A nanobody against a kinesin motor domain-containing protein

The starting design is a nanobody modelled against a kinesin motor domain-containing protein from Gammaproteobacteria, possibly just one domain of it. All structures and binding effects described here are computed predictions, not experimental results.

Target sequence: MQFILRIRPINHSDLGSECPYLVDEDDYAMYANGLLDDIASEVGVLSVSRSGDSLNIDVDDKIDEKQLKEIVKPYFSNDRFCKYRFVSLDVMS

Starting nanobody sequence: EVQLVESGGGLVQAGESLRLSCAASGSTEGITLMGWYRQPPGKQREGVAAIILDDLIVYAESVKGRFAISKANAKNTVYLQMNSLRPEDTAVYYCKVLKDGLSYWGQGTQVTVSS

The two are predicted to dock like this:
Amino acid sequence: MQFILRIRPINHSDLGSECPYLVDEDDYAMYANGLLDDIASEVGVLSVSRSGDSLNIDVDDKIDEKQLKEIVKPYFSNDRFCKYRFVSLDVMS
Amino acid sequence: EVQLVESGGGLVQAGESLRLSCAASGSTEGITLMGWYRQPPGKQREGVAAIILDDLIVYAESVKGRFAISKANAKNTVYLQMNSLRPEDTAVYYCKVLKDGLSYWGQGTQVTVSS
Repeated sequence: MQFILRIRPINHSDLGSECPYLVDEDDYAMYANGLLDDIASEVGVLSVSRSGDSLNIDVDDKIDEKQLKEIVKPYFSNDRFCKYRFVSLDVMS
Repeated sequence: EVQLVESGGGLVQAGESLRLSCAASGSTEGITLMGWYRQPPGKQREGVAAIILDDLIVYAESVKGRFAISKANAKNTVYLQMNSLRPEDTAVYYCKVLKDGLSYWGQGTQVTVSS
């Protein structure tokens, strides 16, 4: 089963005391590739590929959107919110 | 906060079995995933088995039919029954719990499978 996870870089509306500066394009790409590696290490994830702001995630057919969302949740918490932001997770048919 | 304690690792011969356990203590409400991950020598950590949303059990392809994950009635202890062990199953095995969108990890337990 295939999903598209969409992320985005930090923008000016995100800035605050916990995230005081924007991340440049090279650093964002490095963090996005780190996210790909993290997701690829999860149980039931068969493959992950990235094209810009989109991660294509192939999972075991038993995994639905709700379950995949739980699996990836930790990668959008703690200090990760200054690296990239969650936009959407959608099933591909 | 959740504390995880793994046990049951050791040295065994190929073809033998081991049972790992992971006891969770502290604030255990809101757990949405309990699972086992392993880090083989010189490799990145990889997922082995997980129970997701108390409903779905998923295994890595390399362990399907040999390993079985289960949990106790209290939902605070997860087990990994490892049968037909192979040398390539040699790794440090980690328990992971997701609680409120955060990962908590055990200290790891060594499993060594000799030929």

Residues are numbered sequentially along each chain, not by an antibody scheme. The nanobody lies across a target helix, running from about Lys66 to Tyr75, and the neighbouring loops. Its CDR2 residues Ile52, Leu53 and Leu56 cover the start of the helix and the loop before it, while Ala50 and Val58 meet target Val43. Thr32 of CDR1 hydrogen-bonds to target Glu70, and Leu98 of CDR3 rests on target Pro74. Binder Tyr37 and Lys96 engage target Glu42, binder Lys64 pairs with target Asp60, and binder Gly47 makes a backbone hydrogen bond with target Ser41.

Each mutant carries one substitution in the nanobody and is compared with the best design so far.

Ser103Arg replaces a small CDR3 residue that only grazes target Pro74. The mutant is predicted to bind much more weakly. The arginine lies against target Pro74 and Tyr75 but finds no salt bridge, so the likely cost is fitting a long, charged side chain against a largely nonpolar patch.

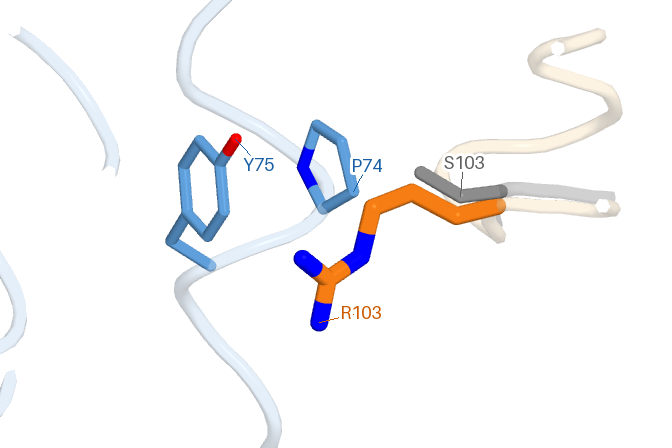
Ser103Arg beside target Pro74 and Tyr75, with the old side chain gray, the new one orange and target residues blue. Here and below, any dashes link polar atoms that lie close in one sampled model; only those that persist from model to model count as bonds in the text.

Ala50Leu enlarges a CDR2 residue that sits against target Val43. It ranks far lower. Leucine still touches Val43, and the binder gains some contact along the helix, but Tyr37 leaves Val43, and both the Gly47 hydrogen bond to target Ser41 and the Lys96 salt bridge to target Glu42 disappear. The extra bulk probably wedges this side of the interface apart.

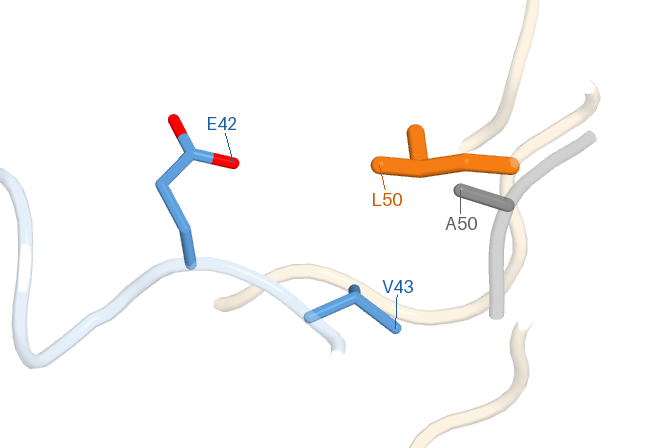
Ala50Leu with target Glu42 and Val43.

Gly101Gln adds a side chain where CDR3 brushes past target Lys73, Pro74 and Ser77. This mutant comes out behind in the prediction. Glutamine leans on Lys73 without forming a hydrogen bond. That may be too little return for losing glycine's backbone freedom in a loop.

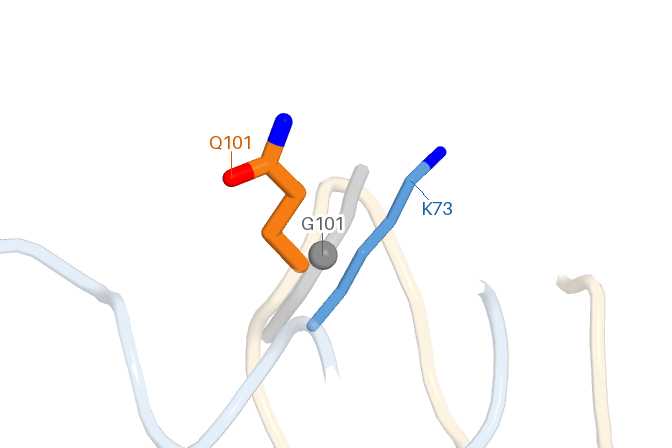
Gly101Gln next to target Lys73.

Ile52Gln changes a CDR2 residue nestled against Gln67 and Ile71 of the target helix. It is predicted to impair binding severely. The mutant cannot be placed reliably on the target, so its contacts are unknown. A polar amide is presumably a poor replacement for a branched hydrocarbon next to Ile71.

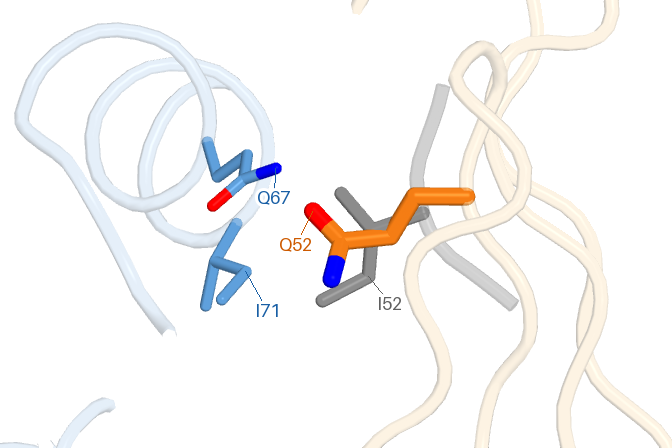
Ile52Gln laid onto the earlier design's pose, with target Gln67 and Ile71.

Leu98Phe puts an aromatic ring in place of the CDR3 leucine resting on target Pro74. The mutant ranks much lower. Phenylalanine keeps Pro74 and also reaches target Glu70 and Lys73, but touching more is not the same as fitting better. The rigid ring may be too large to settle against the helix.

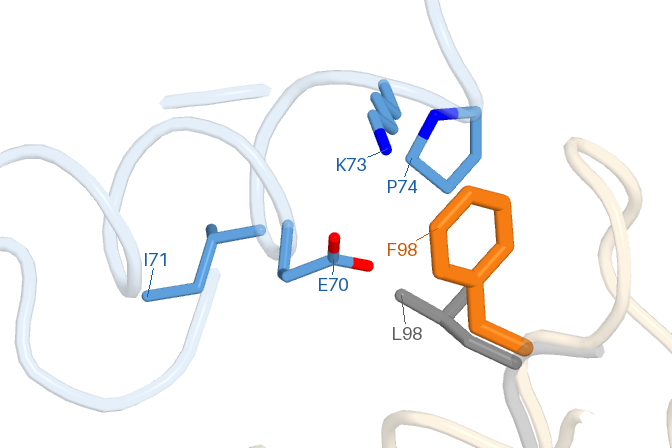
Leu98Phe with target Glu70, Ile71, Lys73 and Pro74.

Leu56His alters a CDR2 residue in contact with target Lys62, Ile63 and Gln67. The prediction is for weaker binding. Histidine stays against Lys62 and Gln67 and hydrogen-bonds to the Lys62 backbone, but no longer reaches Ile63. The new bond apparently does not pay for putting a polar ring in a spot suited to an aliphatic group.

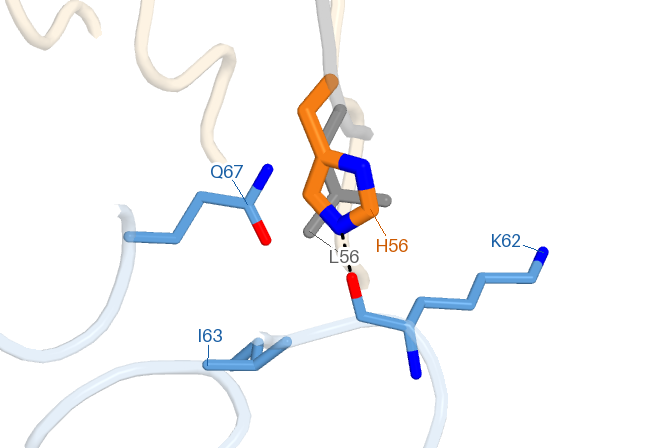
Leu56His with target Lys62, Ile63 and Gln67.

Val58Phe enlarges the CDR2 residue lying among target Val43, Asp60 and Ile63. It ranks lower. The ring keeps Val43 and Asp60 and picks up target Gly44, but loses Ile63, and the salt bridge from binder Lys64 to Asp60 breaks. The ring probably cannot sit where valine does and disturbs its surroundings.

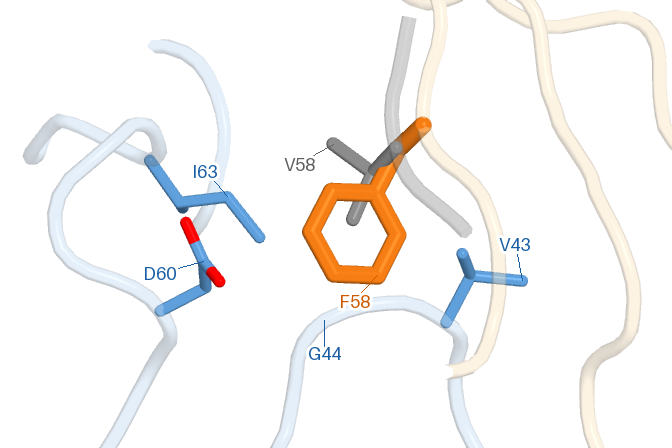
Val58Phe with target Val43, Gly44, Asp60 and Ile63.

Leu56Val shortens the leucine that touches target Lys62, Ile63 and Gln67. The mutant is predicted to bind more tightly and becomes the best design so far. Valine keeps Lys62 and Gln67 and, like histidine, gives up Ile63. Here, however, binder Ile52 takes over the Ile63 contact, and binder Val58 reaches target Gly44. A compact nonpolar residue seems to let its neighbours settle closer.

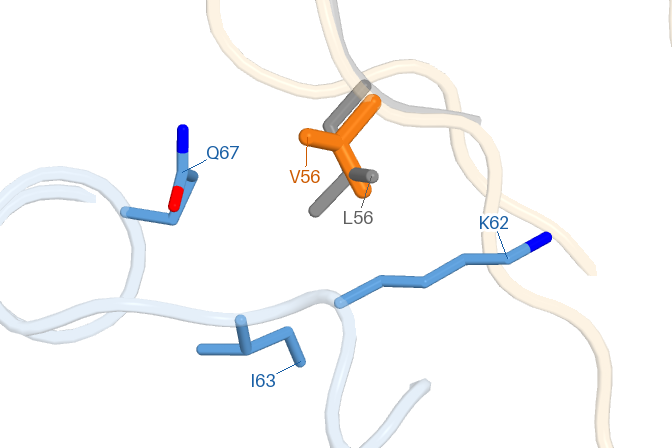
Leu56Val with target Lys62, Ile63 and Gln67.

Ser103Tyr, made with Val56 in place, swaps the serine at the edge of target Pro74 for an aromatic residue. It comes out behind in the prediction. Tyrosine touches target Glu42, Pro74 and Tyr75 and hydrogen-bonds to the backbone of target Ile71. Binder Leu98 and Gly101 also gain contacts, while binder Tyr37 stops resting against Glu42. The contacts alone do not explain the drop, though the arginine and tyrosine results together suggest that large residues fit poorly here.

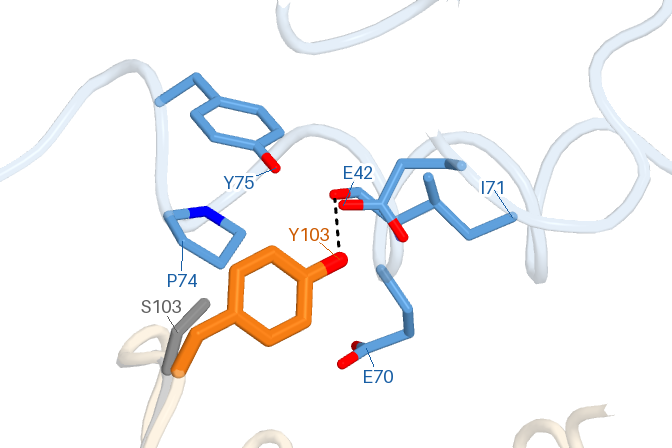
Ser103Tyr with target Glu42, Glu70, Ile71, Pro74 and Tyr75.

Leu98Val trims the CDR3 side chain that meets target Pro74. It is predicted to improve binding, and it joins Val56 in the best design so far. Valine retains Pro74, and binder Leu33 now contacts target Ile71, although binder Ile52 loses target Ile63. Taken with the phenylalanine result, this suggests that a smaller residue lets the binder sit more comfortably on the helix.

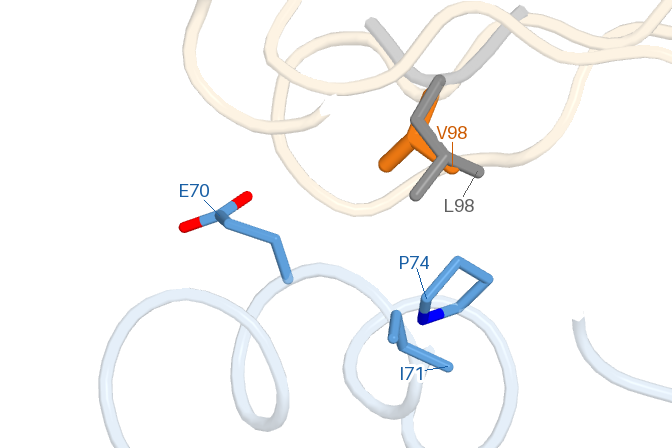
Leu98Val with target Glu70, Ile71 and Pro74.

Tyr59Arg replaces a CDR2 residue that makes only glancing contact with target Val43. The mutant ranks lower. Arginine is just as peripheral, but binder Tyr37 and Ala50 both lose their contact with Val43. The effect looks indirect, as though tyrosine helps hold nearby binder residues in position.

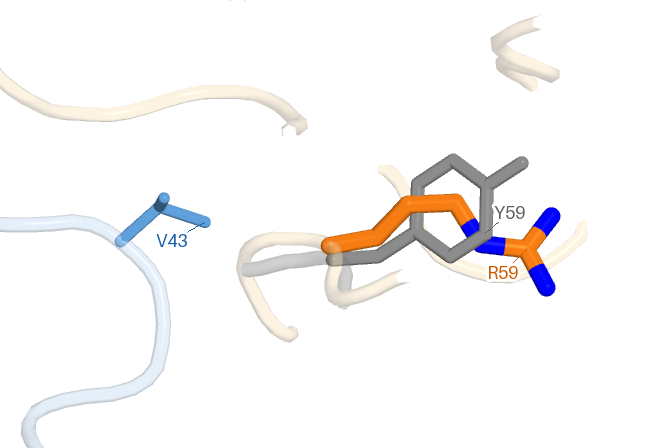
Tyr59Arg near target Val43.

Val58Glu introduces a negative charge among target Val43, Gly44, Asp60 and Ile63. Predicted binding is far weaker. No trustworthy pose emerges, so any reason must be drawn from the earlier structure. There, a carboxylate would be partly buried beside hydrophobic residues and close to the like charge of Asp60.

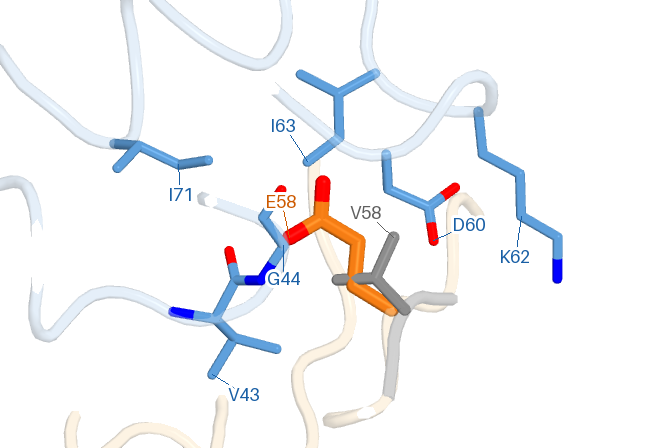
Val58Glu laid onto the earlier design's pose, with target Val43, Gly44, Asp60, Lys62, Ile63 and Ile71.

Tyr59Trp puts a larger aromatic residue in place of the tyrosine skimming target Val43. It is predicted to impair binding. Tryptophan only brushes target Val43 and Lys62, while binder Ala50 loses Val43 and the Lys64 salt bridge to target Asp60 is gone. Both replacements at this position cost contacts elsewhere, which fits a supporting role for tyrosine.

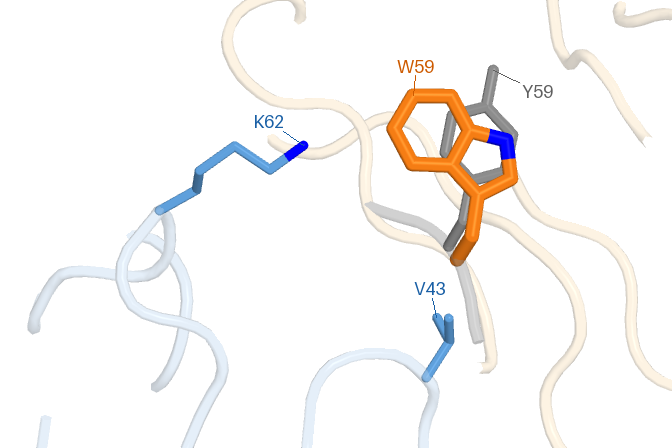
Tyr59Trp near target Val43 and Lys62.

Leu53Val shortens a CDR2 residue lying across target Lys66, Gln67 and Glu70. This mutant comes out ahead in the prediction and is carried forward with Val56 and Val98. Valine preserves those contacts, and its backbone now hydrogen-bonds to Gln67. Next door, binder Asp54 comes up against Lys66 and forms a salt bridge with it. The shorter side chain probably lets the loop approach closely enough for these polar interactions.

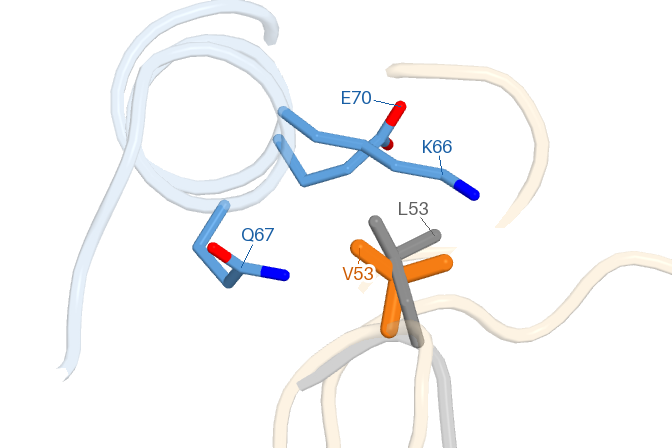
Leu53Val with target Lys66, Gln67 and Glu70.

Thr32Val exchanges a hydroxyl for a methyl group on the CDR1 residue that touches and hydrogen-bonds to target Glu70. It ranks about the same, and threonine is kept. Valine, which has nearly the same shape, maintains the contact without the hydrogen bond. That bond may be worth little on balance, since water can satisfy the same groups.

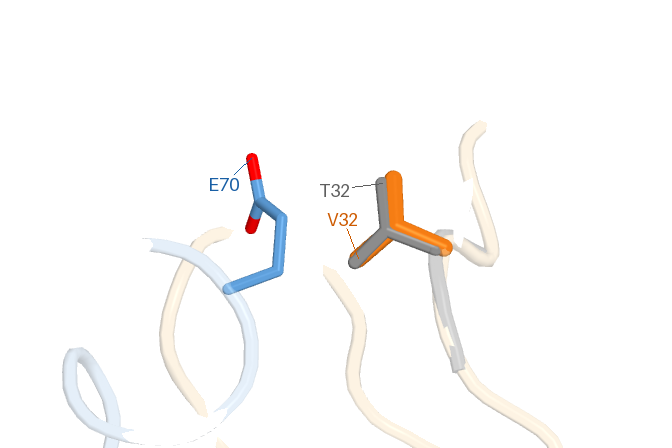
Thr32Val beside target Glu70.

Ile52Pro substitutes proline for the isoleucine against target Gln67 and Ile71. The mutant is predicted to bind much more weakly. Proline keeps Gln67 but loses Ile71, and it may also strain the CDR2 backbone. Together with the glutamine result, this suggests that the position needs a hydrophobic side chain long enough to reach Ile71.

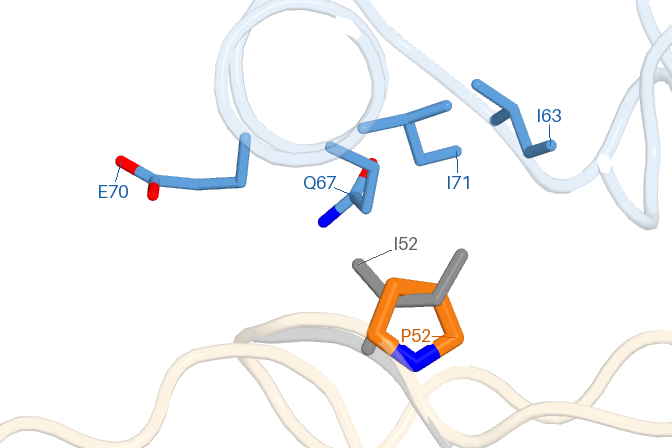
Ile52Pro with target Ile63, Gln67, Glu70 and Ile71.

The best design overall combines Leu53Val, Leu56Val and Leu98Val. It ranks far higher than the starting nanobody, and its interface is predicted with confidence.

Final nanobody sequence: EVQLVESGGGLVQAGESLRLSCAASGSTEGITLMGWYRQPPGKQREGVAAIIVDDVIVYAESVKGRFAISKANAKNTVYLQMNSLRPEDTAVYYCKVVKDGLSYWGQGTQVTVSS

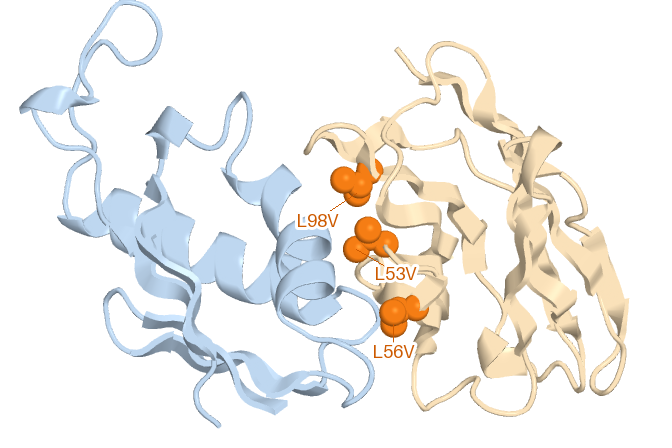
The whole final complex, with the target pale blue, the binder pale orange and the side chains that differ from the start as orange spheres.

The predictions favor a close fit made of compact aliphatic side chains. Binder Ile52 against target Gln67 and Ile71, Val58 among target Val43, Asp60 and Ile63, and Ala50 against target Val43 form a core best left alone. Around it, valine does better than leucine at binder positions 53, 56 and 98, facing the start of the helix, the Lys62 loop and Pro74, respectively.

The favored design surrounds this core with polar links: binder Tyr37 and Lys96 to target Glu42, Gly47 to target Ser41, Lys64 to target Asp60, and Asp54 to target Lys66. Position 32 accepts threonine or valine against target Glu70. Tyr59, Gly101 and Ser103 of the binder are preferred over the replacements tried, despite their slight contact with the target.

The predictions argue against added bulk at binder positions 50, 58, 98, 101 and 103, against polar or charged replacements at 52, 56 and 58, and against proline at 52. On this surface, they favor side chains that let their neighbours sit close over those that reach for extra contacts of their own.